A minibinder for a DNA-binding protein, mutation by mutation

The target is a DNA-binding protein, or possibly one domain of it, with this sequence: MKVGDLFTRSDIETRPCVHCGAPAVALDAHRAMHFEVADNGARTAWPECFTIVRDRRKTLGTTAEVAA

The starting design is an 89-residue minibinder: SNNGEPTLRVIPIIKKGDKRVIKILIDLKKDDKKLKELLTKLHKKELANLAKVKVKEMKGTKLILQLTMKKEYVDEVMVMAKKIVFNNQ

The site consists mostly of β-strands. The target offers a strand edge from Gly4 to Phe7 and a nonpolar surface that includes Met1, Ile12, Met33 and Phe35, along with the positive charges of Arg9, Arg31 and Arg43. The binder meets it mainly through its first strand and third helix.

All structures and binding effects described here are computed, and none has been measured. Each trial makes a mutation in the best design so far, called the incumbent, and compares the two.

Trial 1. D75W versus the incumbent gives a large predicted advantage to the incumbent. Asp75, in the binder's third helix, rests against target Leu27 and forms a salt bridge with target Arg31. The tryptophan variant cannot be placed reliably on the target, so its contacts are unknown. Removing the charge and adding a bulky ring could both contribute.

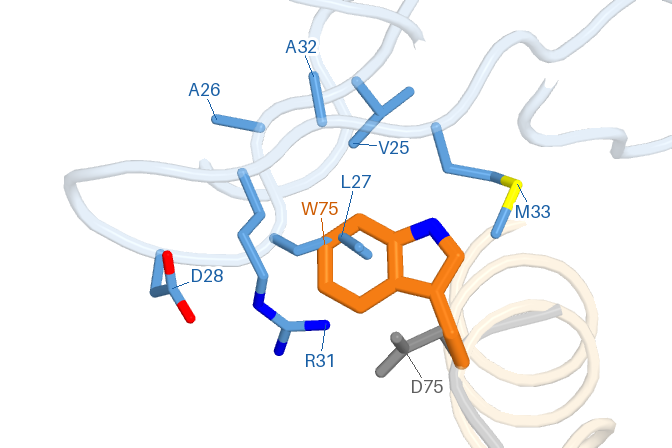
D75W overlaid on the incumbent's pose, with the old side chain in gray, the new one in orange and target residues, including Leu27 and Arg31, in blue. In every panel, a dashed line is a polar contact in that particular model; only those that persist from model to model count as bonds in the text.

Trial 2. Following E46K, predicted affinity for the target decreases sharply. Glu46, in the binder's second helix, lies against target Arg43 and pairs with its charge. No dependable binding arrangement emerges for the variant. Lysine would put a positive charge beside that arginine, plausibly turning an attraction into a repulsion.

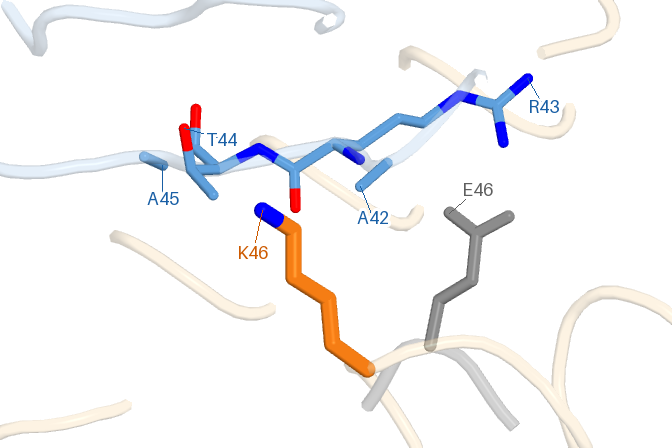
E46K overlaid on the incumbent's pose, near target Ala42, Arg43, Thr44 and Ala45.

Trial 3. K83E greatly stabilizes the modelled complex and is carried forward. Lys83, in the binder's third helix, touches target Ile12 and Phe35 and hydrogen-bonds to the Ile12 backbone. Glutamate keeps the packing but loses the bond. Meanwhile, binder Ile84 reaches target Arg43, and binder Asn87 replaces Gln89 as a hydrogen-bond partner of target Arg9. A reasonable inference is that a negative side chain suits this arginine-bearing surface better than a positive one.

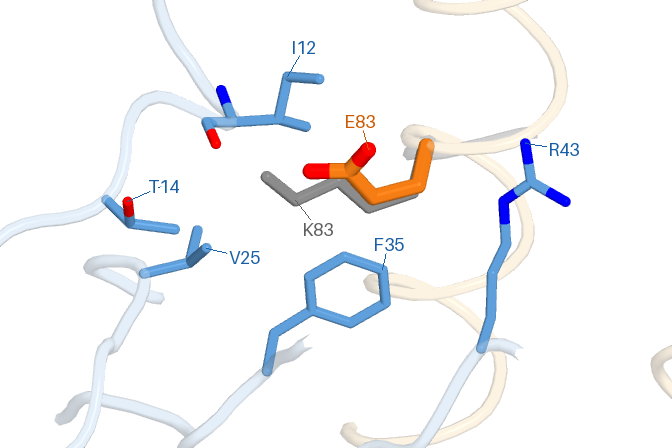
K83E with target Ile12, Phe35 and Arg43.

Trial 4. The predicted affinity of the E76M variant comes out even with that of the new incumbent, so Glu76 stays. Both side chains reach from the binder's third helix to target Met33 and Ala45, while a few packing contacts come and go elsewhere. This position seems to need no charge, and a flexible side chain of similar length serves about equally well.

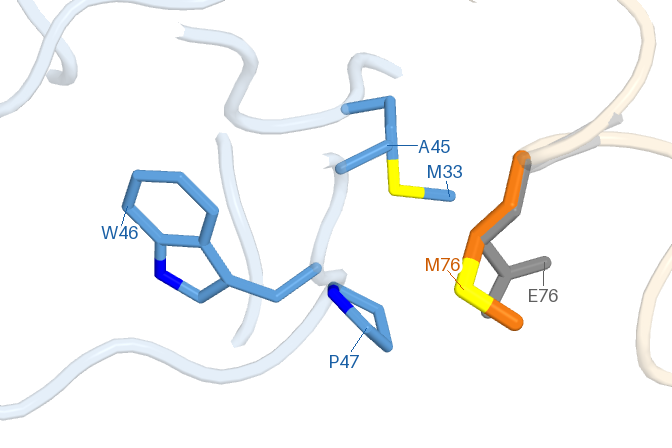
E76M with target Met33, Ala45, Trp46 and Pro47.

Trial 5. The N87L variant is expected to bind less strongly than the incumbent. Asn87, late in the binder's third helix, hydrogen-bonds to target Arg9. Leucine has no polar group to do that and leans on target Ile12 instead. Binder Lys82 also loses target Ile12, and binder Ile84 loses target Arg43. The added nonpolar contacts, here and elsewhere along the helix, apparently do not repay these losses.

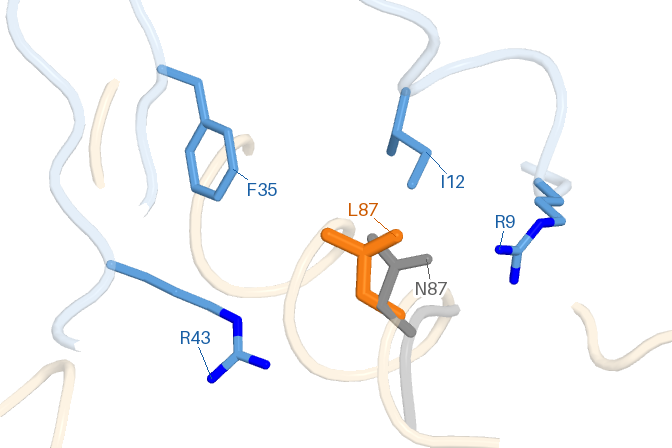
N87L with target Arg9, Ile12, Phe35 and Arg43.

Trial 6. Within the binder, R9L greatly decreases predicted affinity. The binder's own Arg9, in its first strand, hydrogen-bonds to the backbone of target Gly4 and lies along target Gly4 and Leu6. The variant's position on the target is uncertain. Leucine could offer some packing but no side-chain hydrogen bond, which suggests that arginine's reach and polar tip help secure the paired strands.

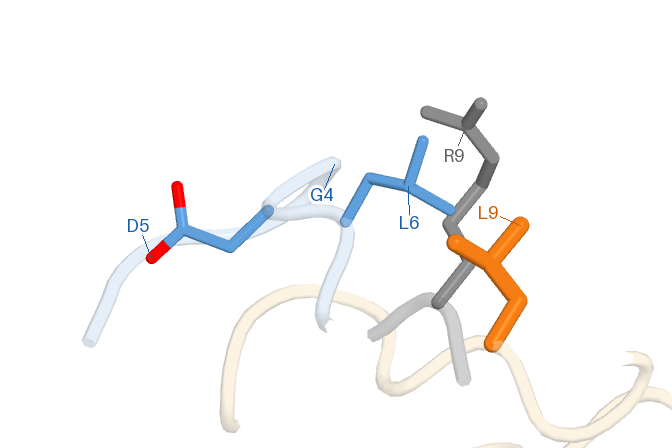
Binder mutation R9L overlaid on the incumbent's pose, near target Gly4, Asp5 and Leu6.

Trial 7. For F86Y, the predicted advantage goes to the incumbent. Phe86, in the binder's third helix, nestles among target Phe7, Thr8, Arg9 and Ile12. Tyrosine keeps most of this, including a backbone hydrogen bond to that arginine, but trades packing against Phe7 for a hydrogen bond to its backbone. Binder Asn87 also loses its bond to target Arg9. Accommodating the hydroxyl may therefore cost more than the new bond returns.

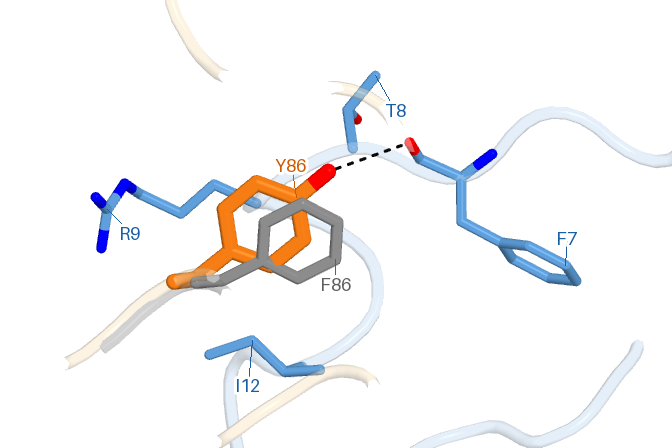
F86Y with target Phe7, Thr8, Arg9 and Ile12.

Trial 8. Following I13Q, predicted affinity is roughly maintained, and the incumbent stays. Ile13, in the binder's first strand, touches target Met1 and Val3, whereas glutamine finds no lasting partner. That packing seems to contribute little, showing that a residue can lie in an interface without being essential to it.

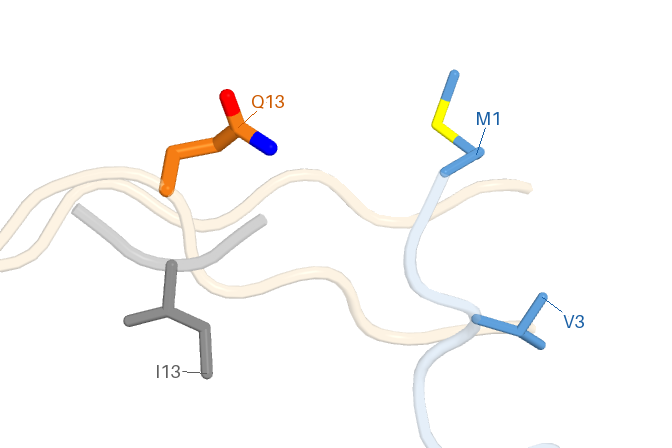
I13Q with target Met1 and Val3.

Trial 9. D75Y severely destabilizes the modelled complex. As with tryptophan, an aromatic ring replaces the small binder aspartate that touches target Leu27 and pairs with target Arg31, and no trustworthy pose results. Tyrosine's hydroxyl is polar but uncharged, so the likely problems are again too much bulk and a missing salt bridge.

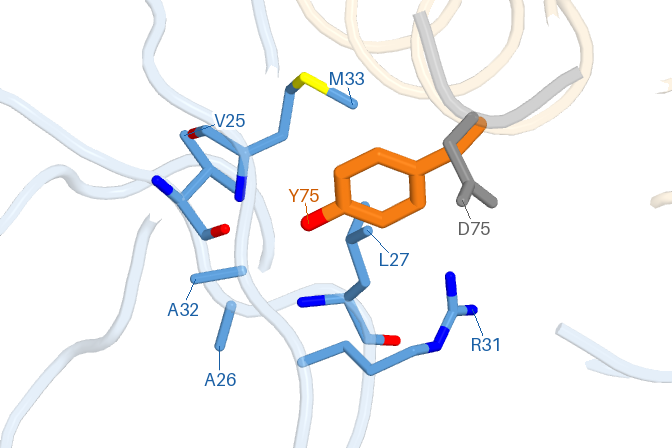
D75Y overlaid on the incumbent's pose, near target Leu27, Arg31 and Met33.

Trial 10. The predicted affinity of the N87I variant comes out far behind the incumbent's. Isoleucine touches target Arg9 and Ile12 but, like leucine, cannot make asparagine's hydrogen bond to the arginine. Contacts also shift along the binder's first strand, where Val10 loses a backbone hydrogen bond with target Gly4. Isoleucine branches close to the backbone and suits helices less well than leucine, which may explain the heavier penalty.

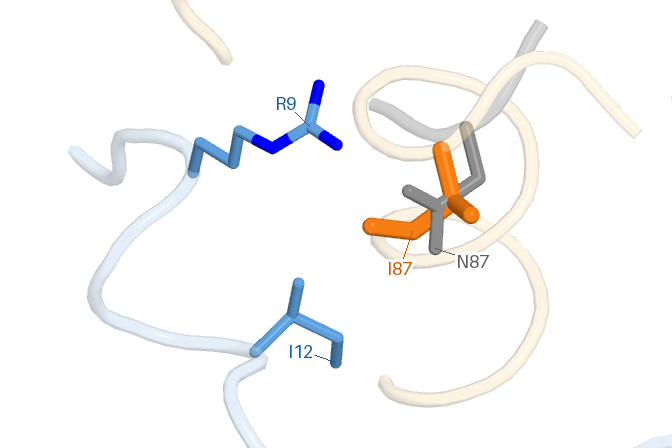
N87I with target Arg9 and Ile12.

Trial 11. The E76W variant is predicted to bind less strongly. Binder Glu76 touches target Met33 and Ala45. Tryptophan keeps Ala45 and hydrogen-bonds to its backbone, but gives up Met33, and binder Met80 loses its own contact with target Ala45. Since methionine is tolerated at position 76, the large, rigid ring is a likelier cause than the lost charge.

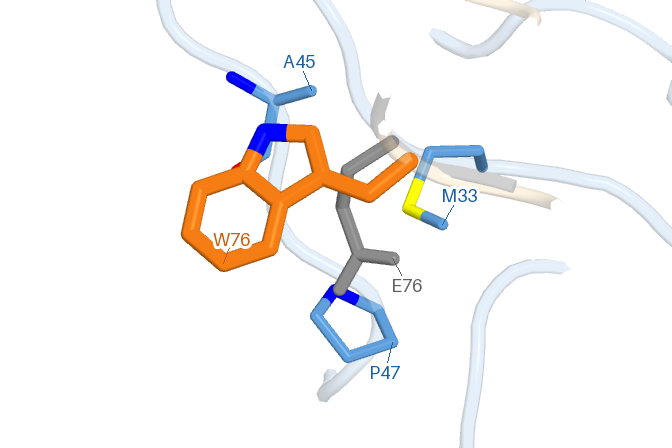
E76W with target Met33, Ala45 and Pro47.

Trial 12. Within the binder, I22L decreases predicted affinity. Ile22, in the binder's second strand, only grazes target Met1, and leucine makes no persistent contact. Nearby, binder Pro12 takes over from Ile13 against target Val3. These small shifts do not clearly explain the result.

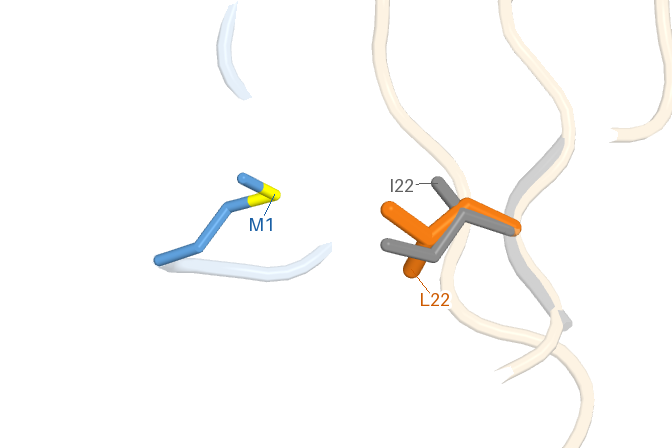
I22L with target Met1.

Trial 13. D75Q versus the incumbent leaves the predicted advantage with the incumbent. Glutamine preserves the contact with target Leu27 but not the salt bridge to target Arg31, and the binder's first strand sheds some packing. The penalty is smaller than for either aromatic residue. Together, the replacements suggest that the negative charge matters at binder position 75 and that bulk does further harm.

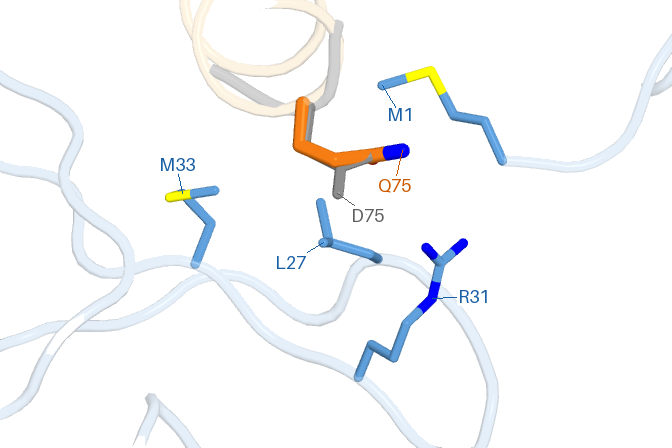
D75Q with target Met1, Leu27, Arg31 and Met33.

Trial 14. Following K82V, predicted affinity decreases. Lys82, in the binder's third helix, lies against target Phe7 and Ile12, while valine reaches only Ile12. Lysine's long hydrocarbon stem can act as a packing surface, and the shorter, branched valine probably cannot cover the same ground.

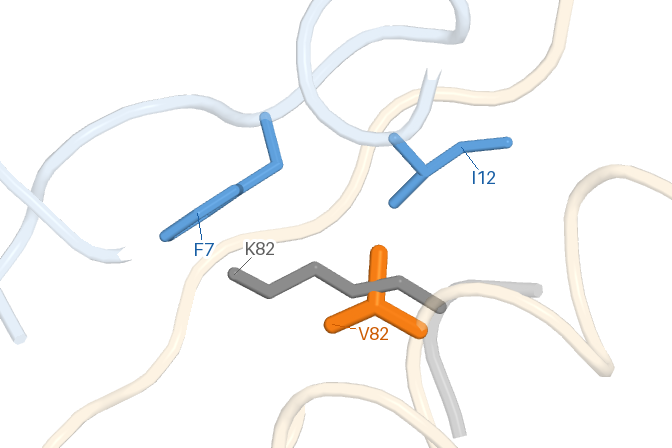
K82V with target Phe7 and Ile12.

Trial 15. P12G greatly stabilizes the modelled complex and joins K83E in the incumbent. At this position in the binder's first strand, proline and glycine alike only brush target Val3. Elsewhere, binder Glu5, Val10 and Ile22 gain packing against target Thr8, Val3 and Met1, respectively. Some other strand packing is lost, as is the salt bridge from binder Glu46 to target Arg43. Proline restricts the backbone and lacks an amide hydrogen, so removing it may let the strand settle better, though the contacts alone do not explain so large a gain.

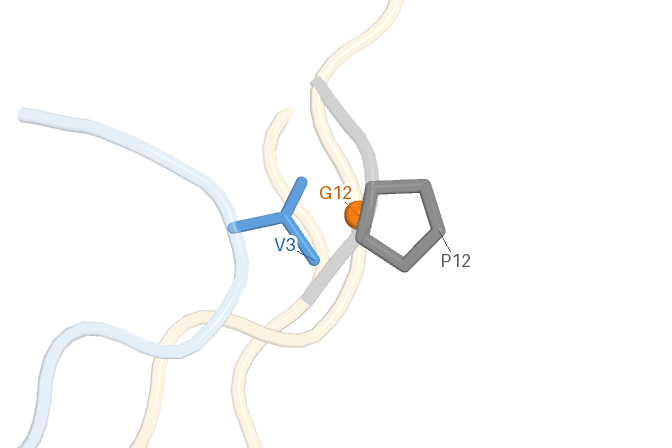
P12G with target Val3.

Trial 16. Set against this new incumbent, the V79F variant comes out far behind in predicted affinity. Val79, in the binder's third helix, fits against target Met33 and Phe35. Phenylalanine keeps Phe35 and reaches target Ile12 and Val25, but loses Met33. Binder Glu76 also parts from target Met33, and binder Glu46 stops packing against target Arg43. The ring probably overfills the space and displaces its neighbours.

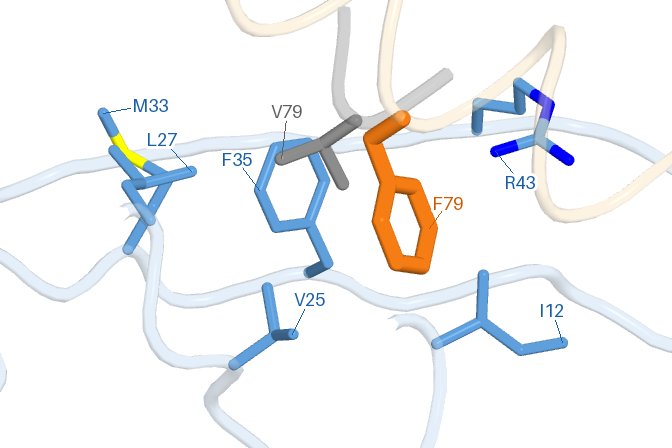
V79F with target Ile12, Val25, Met33 and Phe35.

Trial 17. The F86E variant is expected to bind far less strongly. It removes the binder ring that sits among target Phe7, Thr8, Arg9 and Ile12, and the resulting model is too uncertain to show new contacts. Although that arginine is close, glutamate presumably cannot replace the broad nonpolar surface, and partly burying a charge is costly.

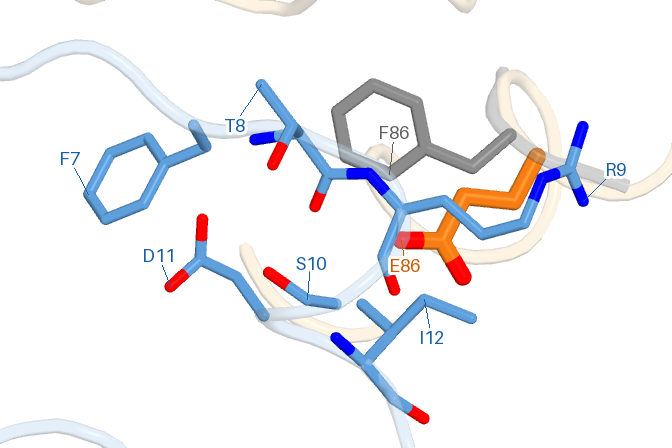
F86E overlaid on the incumbent's pose, near target Phe7, Thr8, Arg9 and Ile12.

Trial 18. Within the binder, Q66E does not appreciably alter predicted affinity, and it is not kept. Position 66 lies in the binder's fourth strand, where neither residue has a consistent partner on the target. Extra negative charge seems to bring no benefit when placed away from the interface.

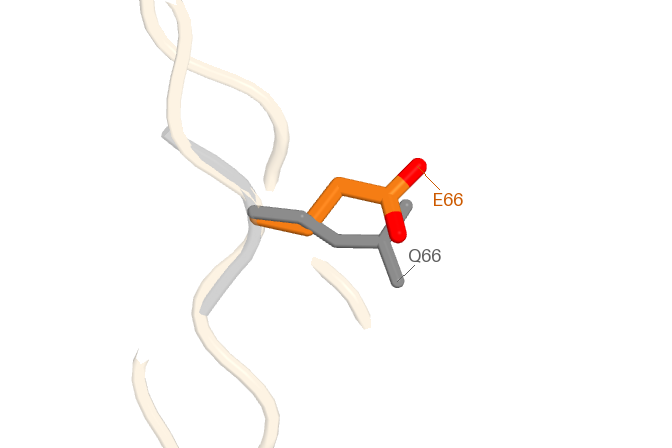
Q66E, with no target residue near enough to be drawn.

Trial 19. E83F versus the incumbent gives the predicted advantage to the incumbent. With Gly12 in the binder, its Glu83 lies against target Phe35, Val37 and Arg43 and forms a salt bridge with that arginine. Phenylalanine touches target Ile12 and Phe35 instead, and binder Ile84 loses target Arg43. Binder Glu46 regains its salt bridge to the arginine, but apparently this does not compensate. The result supports the idea that negative charge is useful at position 83.

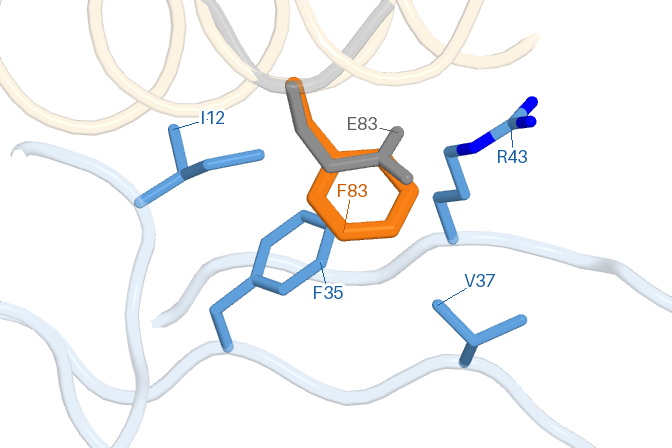
E83F with target Ile12, Phe35, Val37 and Arg43.

The best design overall carries K83E and P12G. It is predicted to bind far better than the start, and its interface is modelled with confidence. Its sequence is: SNNGEPTLRVIGIIKKGDKRVIKILIDLKKDDKKLKELLTKLHKKELANLAKVKVKEMKGTKLILQLTMKKEYVDEVMVMAKEIVFNNQ

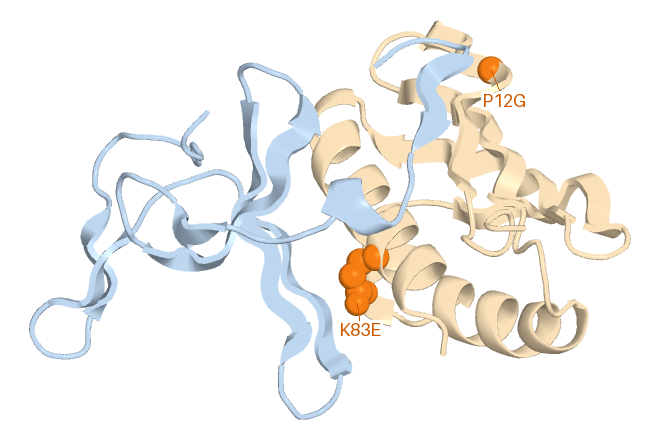
The whole final complex, with the target in pale blue, the binder in pale orange and the changes from the start as orange spheres.

The predictions favor a binder that pairs a strand with the target's edge and lays a helix across its nonpolar surface. In the binder's strand, Leu8 and Val10 supply backbone hydrogen bonds to target Gly4, Asp5 and Phe7. Arginine is much preferred to leucine at binder position 9, and glycine to proline at 12, while 13 tolerates glutamine. In the binder's second strand, isoleucine does better than leucine at 22.

Along the binder's third helix, the predictions favor side chains matched to the available space: compact valine at 79, long lysine at 82, phenylalanine at 86, and flexible glutamate or methionine at 76. They also favor a polar partner for each target arginine at the site, with binder Asp75 facing Arg31, binder Glu83 and Glu46 facing Arg43, and binder Asn87 facing Arg9.

The binder changes they disfavor are lysine at 46 or 83, aromatic bulk at 75, 76, 79 or 83, a hydroxyl or negative charge at 86, and nonpolar replacements at 87. Against this target, a new contact seldom appears to make up for disturbing a well-placed one.